# An antibody interface with the twitching motility protein PilT

The target was PilT from Endozoicomonas montiporae, possibly a single domain of it: MNIDKILQLLADKKGSECFFTVGIPPNLKIGKSIHNVGSTVLTSEQANQSIRAFMGEERFEQFAKNKECNYGYNLKDVGRFRISAFFQKSEPGMVIL

The starting design was an antibody Fv with these heavy-chain and light-chain variable domains: VH: EVQLVQSGAEVKKPGASVKVSCKASGYEVEDYLAYWVRQAPGQGLEWIGEIFAEVDYINFNEKFKSRATLTVDTSTSTAYLELSSLRSEDTAVYYCARSTTDDYWGQGTLVTVSS VL: DIQMTQSPSSLSASVGDRVTITCKASQNIDKRLAWFQQKPGKAPKGLIRSASILESGVPSRFSGSGSGTDFTLTISSLQPEDFATYYCQQEKGFDGTFGQGTKVEIK

Backbone model:
Amino acid sequence: MNIDKILQLLADKKGSECFFTVGIPPNLKIGKSIHNVGSTVLTSEQANQSIRAFMGEERFEQFAKNKECNYGYNLKDVGRFRISAFFQKSEPGMVIL
Amino acid sequence: EVQLVQSGAEVKKPGASVKVSCKASGYEVEDYLAYWVRQAPGQGLEWIGEIFAEVDYINFNEKFKSRATLTVDTSTSTAYLELSSLRSEDTAVYYCARSTTDDYWGQGTLVTVSS
Amino acid sequence: DIQMTQSPSSLSASVGDRVTITCKASQNIDKRLAWFQQKPGKAPKGLIRSASILESGVPSRFSGSGSGTDFTLTISSLQPEDFATYYCQQEKGFDGTFGQGTKVEIK
Repeated sequence: MNIDKILQLLADKKGSECFFTVGIPPNLKIGKSIHNVGSTVLTSEQANQSIRAFMGEERFEQFAKNKECNYGYNLKDVGRFRISAFFQKSEPGMVIL
Repeated sequence: EVQLVQSGAEVKKPGASVKVSCKASGYEVEDYLAYWVRQAPGQGLEWIGEIFAEVDYINFNEKFKSRATLTVDTSTSTAYLELSSLRSEDTAVYYCARSTTDDYWGQGTLVTVSS
Repeated sequence: DIQMTQSPSSLSASVGDRVTITCKASQNIDKRLAWFQQKPGKAPKGLIRSASILESGVPSRFSGSGSGTDFTLTISSLQPEDFATYYCQQEKGFDGTFGQGTKVEIK
């Protein structure tokens, strides 16, 4: 899952939030509406792989230890985002603003 | 140079389908949000839908959702709009556009629906 | 759905005049509004994004302002090449709704 491209879409649509949670497809909040990105329901493995690739190995290891992670992310030529990563029932997830 | 070149004018009968192409050069069509707009003769602009193929994102104006299909062929860098069950009110110029920092539009494709 | 209402529907003005076009949204769209120019027989051309940011190559006589529900496009000194129809488009919802257009005619 290419999270950077999902953030590019969020920025293009002037959206407020991206949700990346096990058990549902990734989704975007644009205005009052929520829209799925594709139809692929995220598995635990897909979420772990995608979040690890997005954060990088060092930050992911710290996230996995602390079960929580918040940081700013600057995507070149797209914009700035706030990342809130968490575990819920032992599954990783992120909300991106 | 970024360029969007659309297929030629079409004449269709009510009930038929039309498929308009939009070939992108200077970039990979799947890497950017592409959208479709139409304009009936003497009328304003009407948004049809959009596609960002890299992330499998497609969204439609509800008015068109049951009849419109958006696809991308990455091998030819071409986006397509297909509109089925055509009616006379679908007569319009159809435009493709890229939604990015620079404003790029195709030249338009006239679709005429008449008996 | 977010509805966009432009006024006036049309206007006539002389070269050198200041022209003002308004666009109202049915709900708060922050600054998520674009302005387009369309000349007869041509595709639309983007003028302004995010309510006030001029697109590359757009003359400085064009300016945009507004936030929330009320937006304005201003042409400070109308030129003969500015004869066109102008559209606003909201960029907040999933369905980038256009206003109905404002036709600017040169006397």

The site combined a helical stretch of the target, bearing Lys5, Ile6, Gln8, Leu9, Asp12 and Lys13, with the adjoining loop residue Lys14 and a strand-and-loop region from Ile30 to Ser39. It offered both positive charges and nonpolar patches. Initially, the heavy chain covered the helix and reached Val37 and Gly38, while the light chain met Lys13, Lys14 and the segment from Ile30 to His35.

Every reported effect rests on structure prediction, so structures and outcomes alike were computed, not measured. Each candidate was made from the best design so far, called the parent, and compared with it. Residues are numbered sequentially along each chain, without a standard antibody scheme, and CDR denotes an antigen-binding loop.

## The light chain at target Gly31

The first candidate combined heavy-chain T100S in CDR-H3 with light-chain K92Y in CDR-L3, and the predicted effect was positive. Heavy-chain Ser100 grazed target Asp12, whereas threonine had made no consistent contact. Light-chain Tyr92 lay against target Gly31, as lysine had. Glycine leaves its backbone exposed to a flat ring, and removing a positive charge near target Lys32 may also have helped, although neither change could be credited separately. Both were carried forward.

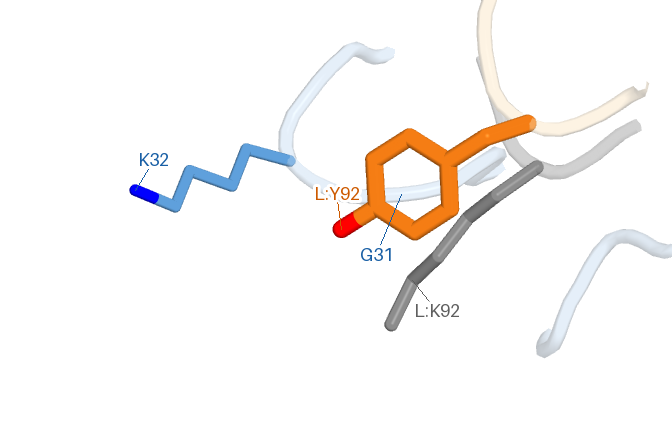
Light-chain K92Y beside target Gly31 and Lys32, with the old side chain in gray, the new one in orange and target residues in blue. Throughout, dashed lines are the polar contacts of just the one model drawn; the description keeps to bonds found in a majority of the models.

With heavy-chain L33I in CDR-H1 and light-chain Y92F, the modelled interface deteriorated. Phe92 still covered target Gly31, and Ile33 added target Lys13 to leucine's contact with Leu9. Elsewhere, light-chain Arg32 gained a hydrogen bond to the Lys13 backbone, but light-chain Phe94 lost its backbone bond to that residue. Heavy-chain Asp31 lost its backbone bond to target Lys5, and heavy-chain Phe52 left Gln8. Either the altered branching or the missing hydroxyl might have shifted the fit, and the parent was retained.

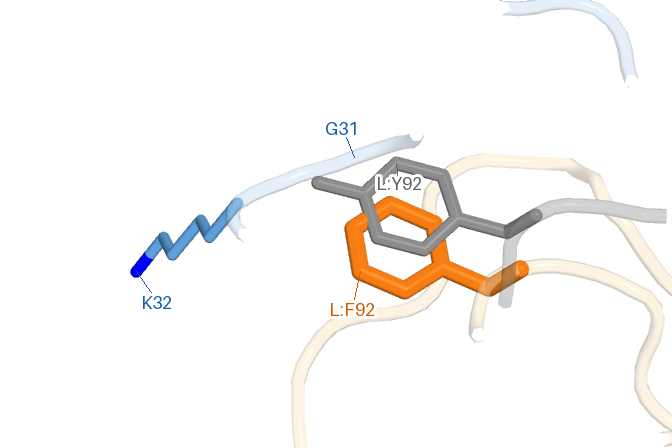
Light-chain Y92F near target Gly31 and Lys32.

## CDR-H2 and CDR-L3 around target Leu9 and His35

Heavy-chain Y57M, in CDR-H2, gave a predicted loss. Tyrosine had touched both target Leu9 and His35, but methionine kept only Leu9. Heavy-chain Asp56 also lost its backbone hydrogen bond to Gly38, and heavy-chain Glu50 and Phe52 no longer packed against Lys13 and Gln8, respectively. New contacts, including a salt bridge from light-chain Glu91 to target Lys14, did not compensate. The rigid ring may have braced the loop in a way that a flexible side chain could not.

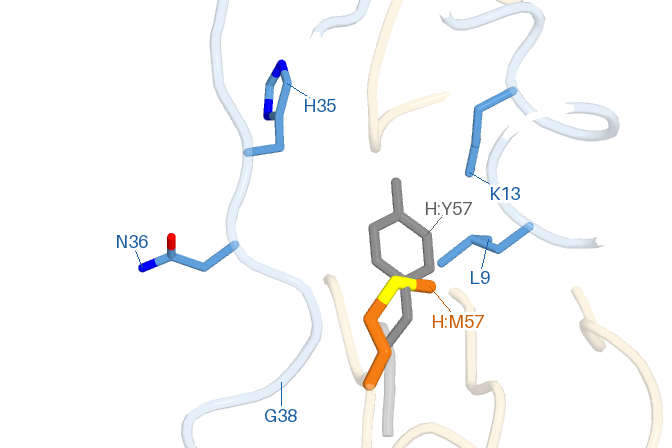
Heavy-chain Y57M among target Leu9, Lys13, His35, Asn36 and Gly38.

The next candidate carried heavy-chain L33I and V55M with light-chain F94D, and was predicted to destabilize the complex greatly. The model could not place the antibody reliably, leaving no new contacts to interpret. In the parent, heavy-chain Val55 had nestled against target Lys5, Ile6 and Val37, and light-chain Phe94 against Ile30, Ser33 and His35. Crowding the first patch or putting a charge into the second could have been costly, as could the change beside Leu9.

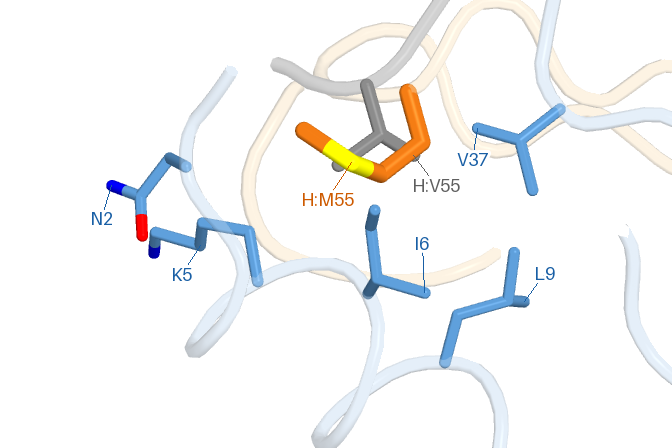
Heavy-chain V55M with target Asn2, Lys5, Ile6, Leu9 and Val37.

Light-chain F94Q alone left the modelled interface essentially unchanged in quality. Glutamine kept the backbone hydrogen bond to target Lys13 and the packing against His35. It gave up Ile30 and Ser33 but formed a hydrogen bond to His35, apparently trading packing for a polar interaction of similar value. The parent kept its phenylalanine.

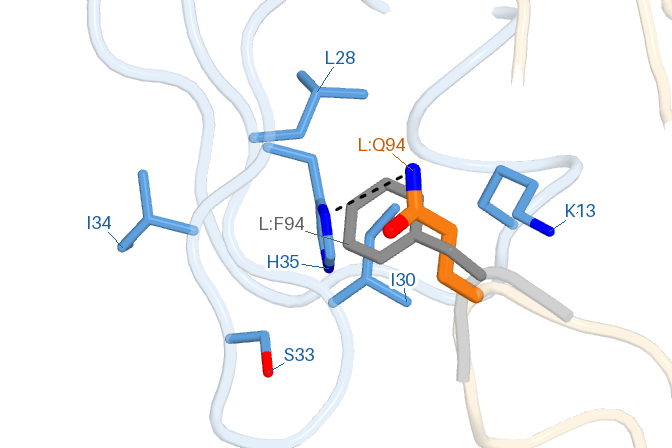
Light-chain F94Q near target Lys13, Ile30 and His35.

At the same position, light-chain F94Y produced a predicted gain. Tyrosine preserved the backbone bond to target Lys13 and the packing against Ile30 and His35, though not Ser33. Hydrogen bonds appeared elsewhere, from heavy-chain Asn59 to target His35 and between the backbones of light-chain Tyr92 and target Gly31. A ring with a polar tip plausibly suited this partly polar surface and helped its neighbours settle. This candidate became the parent.

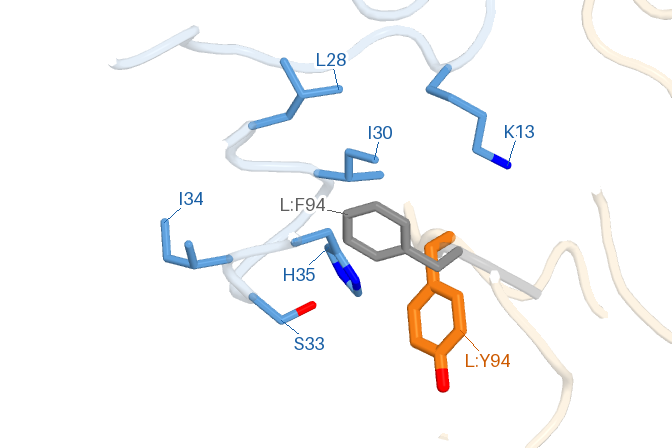
Light-chain F94Y near target Lys13, Ile30 and His35.

When heavy-chain D31L and E54T were combined with light-chain Y94W, the predicted effect was strongly negative. Leu31 kept aspartate's backbone bond to target Gln8 and added a backbone bond and packing with Lys5, which Thr54 touched as glutamate had. Trp94 extended tyrosine's packing to target Lys13 and Leu28. However, the hydrogen bonds just gained by heavy-chain Asn59 and light-chain Tyr92 disappeared. The larger ring may have displaced its neighbours, or the removal of negative charges near Lys5 may have mattered. Either way, more contact did not mean a better design.

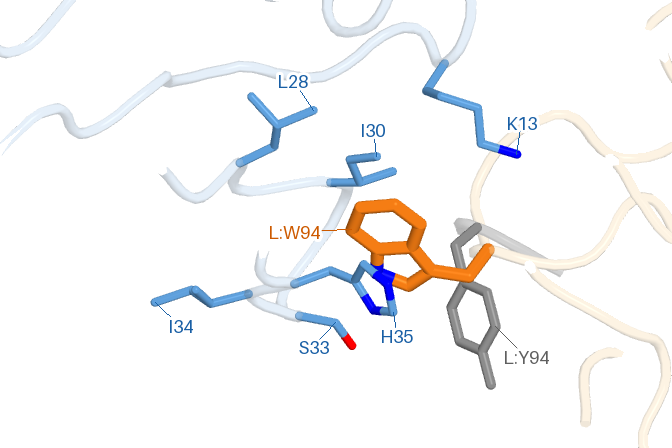
Light-chain Y94W among target Lys13, Leu28, Ile30 and His35.

Heavy-chain V55W with light-chain R32D, in CDR-L1, brought a large predicted loss, and no dependable arrangement of the complex emerged. Tryptophan may have been too bulky for valine's place against target Lys5, Ile6 and Val37. Aspartate offered a charge complementary to target Lys14, but lacked the reach with which arginine had packed against that residue and hydrogen-bonded to its backbone. The two explanations could not be separated.

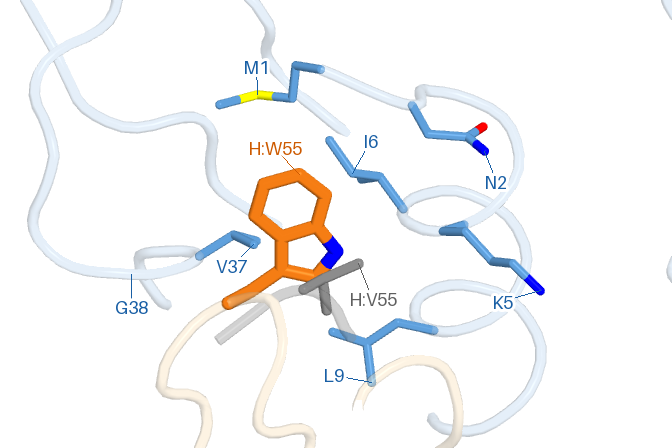
Heavy-chain V55W with target Lys5, Ile6, Leu9 and Val37 among the surrounding residues.

## The light chain around target Lys14

The modelled interface deteriorated with light-chain S50K, in CDR-L2. Serine and lysine both only brushed target Lys14, so the contacts did not explain the result. Repulsion was a reasonable inference, since the change added a positive charge near both target Lys14 and light-chain Arg32.

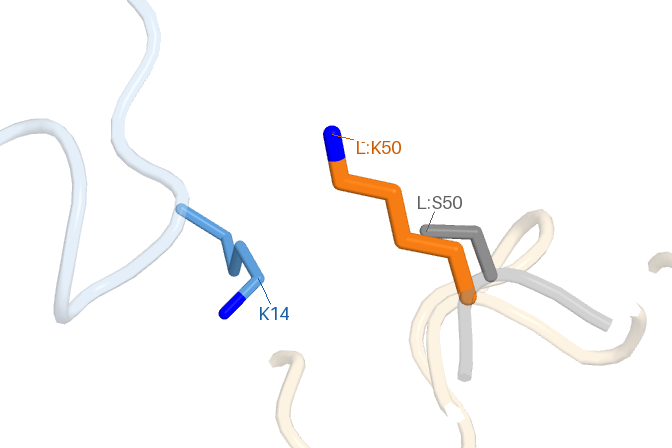
Light-chain S50K beside target Lys14.

Light-chain R32Y, E91V and G96V together were predicted to stabilize the complex. Tyr32 and Val91 both packed against target Lys14, as their predecessors had, but arginine's hydrogen bond and glutamate's salt bridge were gone. Val96 lightly touched target Lys13, where glycine had made no lasting contact. Heavy-chain Asp31 gained packing against Lys5, while heavy-chain Asn59 lost its bond to His35.

Lysine has a long hydrocarbon stem beneath its charged tip, and surrounding that stem with nonpolar groups may have been worth more than an exposed salt bridge. All three changes passed into the new parent, their individual contributions unresolved.

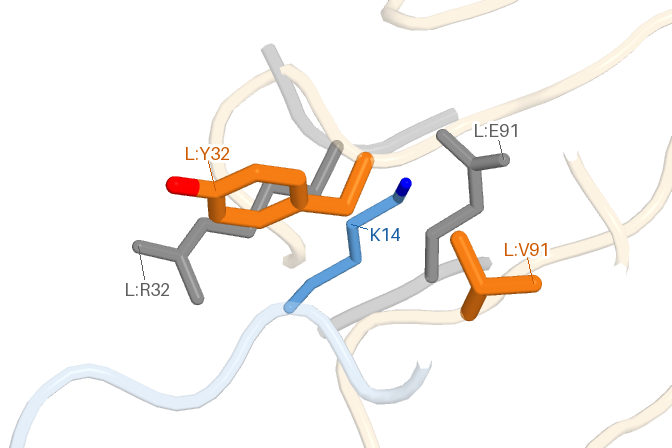
Light-chain E91V and R32Y beside target Lys14.

For heavy-chain L33F with light-chain Y32T and Y94N, the predicted effect was strongly negative, and the antibody's position became uncertain. The candidate removed the rings that had met target Lys14 and the Ile30–His35 patch, while enlarging the residue against Leu9. Lost packing on the light chain and crowding on the heavy chain were both plausible causes.

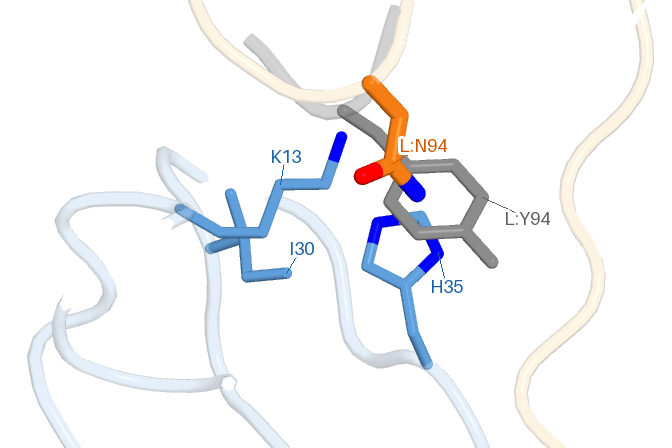
Light-chain Y94N near target Lys13, Ile30 and His35.

## The rim and the contacts along the target helix

A candidate with heavy-chain E28K and D103S and light-chain G93S showed a predicted loss. Neither heavy-chain position, in CDR-H1 and CDR-H3 respectively, engaged the target consistently before or after. Light-chain Ser93 skimmed target Lys13 and Ile30 just as glycine had. With the contacts offering no explanation, the possibilities included a less favorable overall charge facing a lysine-rich site, or strain in CDR-L3 from replacing glycine.

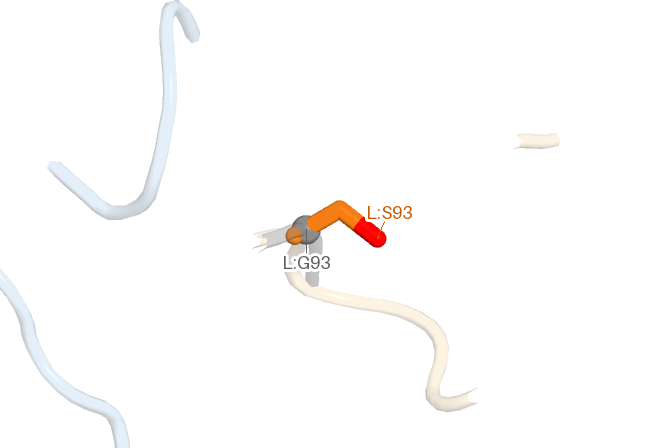
Light-chain G93S, with no target residue close enough to be drawn.

Heavy-chain Y57T was predicted to destabilize the complex severely. Threonine still touched target Leu9, so that contact alone could not account for the size of the effect. Together with the methionine result, this suggested that the breadth and rigidity of tyrosine mattered, and that the short threonine supplied even less of the support needed.

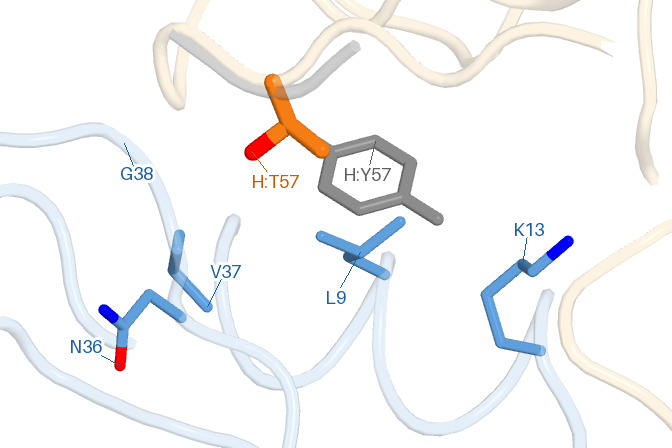
Heavy-chain Y57T among target Leu9, Lys13, Asn36, Val37 and Gly38.

Light-chain D30K and L33V, both in CDR-L1, had no clear predicted effect. Neither position held a contact with the target in either form, which probably explained why even a charge reversal was tolerated. The changes were not kept.

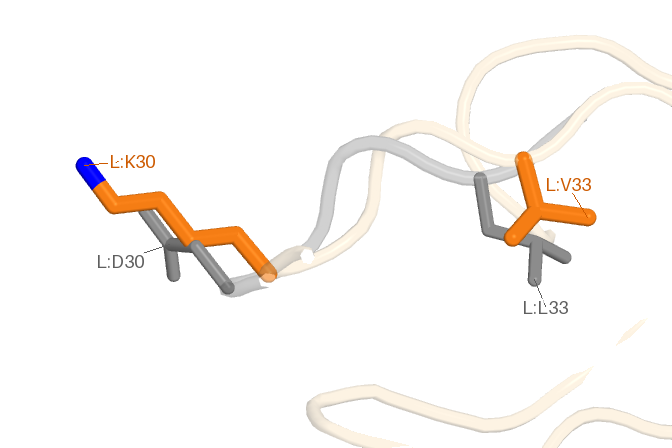
Light-chain D30K and L33V, with no target residue near enough to be shown.

The predicted effect of heavy-chain E54A, in CDR-H2, was also neutral. Glutamate had packed against target Lys5, whereas alanine scarcely reached it. Despite the opposite charges, the original pair had formed no salt bridge and apparently contributed little. The parent remained in place.

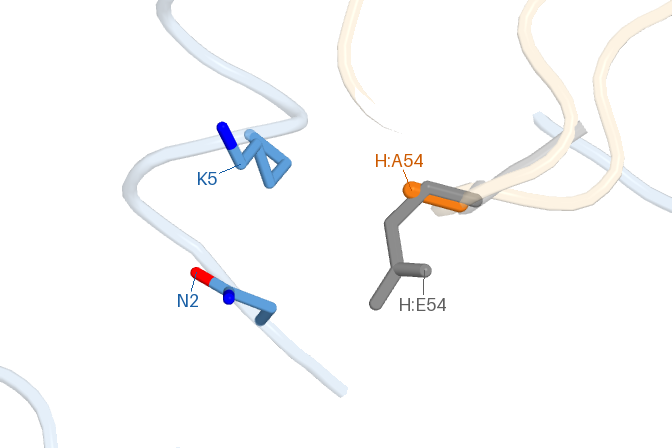
Heavy-chain E54A near target Asn2 and Lys5.

Tested alone, light-chain L33V gave neither a predicted gain nor a loss, and was not adopted. Leucine and valine both stayed clear of the target. This made it unlikely that the earlier pairing with D30K had concealed two opposing effects.

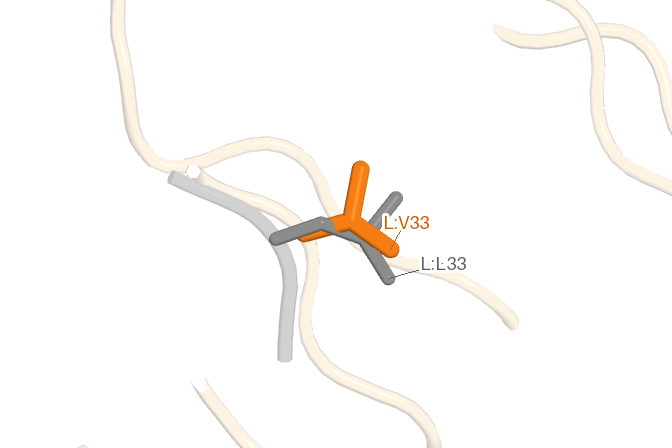
Light-chain L33V, with no target residue within drawing distance.

When heavy-chain E54A was paired with light-chain G93S, the modelled interface deteriorated. Ala54 again barely reached target Lys5, and Ser93 kept only the faint contact with Ile30, losing that with Lys13. Heavy-chain Asp31 lost its backbone bond to Lys5, and light-chain Val91 no longer packed against Lys14. Because E54A alone had been neutral and both candidates containing G93S had fared worse, serine was the likelier cause. Glycine may have allowed a backbone shape that positioned the rest of CDR-L3.

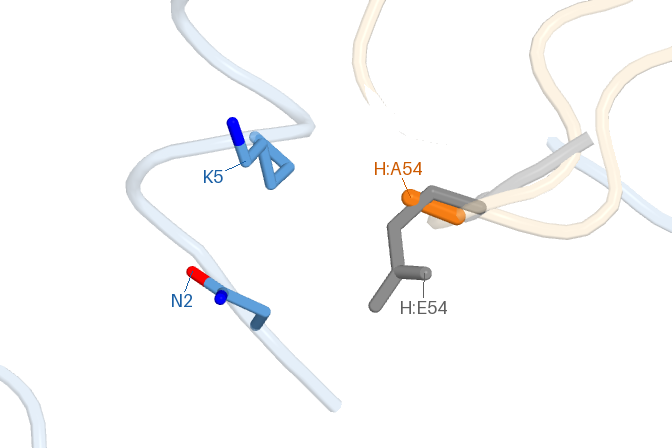
Heavy-chain E54A beside target Asn2 and Lys5.

Heavy-chain Y32D and S100G with light-chain Y92L gave a large predicted loss. Asp32 formed a hydrogen bond to target Gln8, which tyrosine had only grazed. However, Gly100 lost serine's slight contact with Asp12, Leu92 did not maintain the packing against Gly31, and heavy-chain Leu33 came away from Leu9. The new bond apparently could not offset this loosening, though no single change could be blamed.

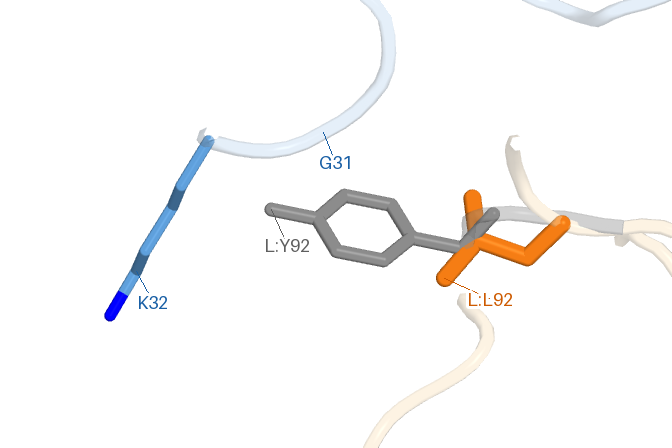
Light-chain Y92L near target Gly31 and Lys32.

## The complex as a whole

The best design carried heavy-chain T100S and light-chain R32Y, E91V, K92Y, F94Y and G96V. Its modelled interface was confidently predicted and greatly improved over the starting one.

Its sequences were: VH: EVQLVQSGAEVKKPGASVKVSCKASGYEVEDYLAYWVRQAPGQGLEWIGEIFAEVDYINFNEKFKSRATLTVDTSTSTAYLELSSLRSEDTAVYYCARSSTDDYWGQGTLVTVSS VL: DIQMTQSPSSLSASVGDRVTITCKASQNIDKYLAWFQQKPGKAPKGLIRSASILESGVPSRFSGSGSGTDFTLTISSLQPEDFATYYCQQVYGYDVTFGQGTKVEIK

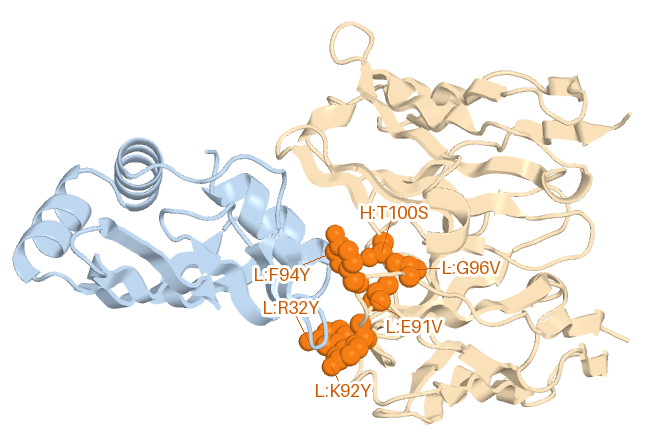
The whole final complex, with the target in pale blue, the antibody in pale orange and side chains that differ from the start as orange spheres.

On the heavy chain, the predictions favored keeping the original fit against the target helix. Tyr57 at target Leu9 had the most direct support, since both replacements were unfavorable on their own. The best design also retained Leu33 and Phe52 against Leu9, the compact Val55 against Lys5, Ile6 and Val37, and the salt bridge from Glu50 to Lys13. Backbone hydrogen bonds ran from Asp31 to target Lys5 and Gln8, and from Asp56 to Gly38.

On the light chain, the predictions favored uncharged packing surfaces: Tyr32 and Val91 against target Lys14, Tyr92 over Gly31, and Tyr94 against Ile30 and His35, with its backbone bonded to Lys13. Of these, only Tyr94 was shown to help by itself. Light-chain positions 30 and 33 and heavy-chain position 54 tolerated the changes tried.

The predictions argued against replacing heavy-chain Tyr57 with a smaller or more flexible residue, and against a positive charge at light-chain position 50. More tentatively, because the evidence came from combined changes, they disfavored enlarging heavy-chain Val55, altering heavy-chain Leu33, replacing light-chain Gly93 or Tyr92, and placing tryptophan or a short polar residue at light-chain position 94.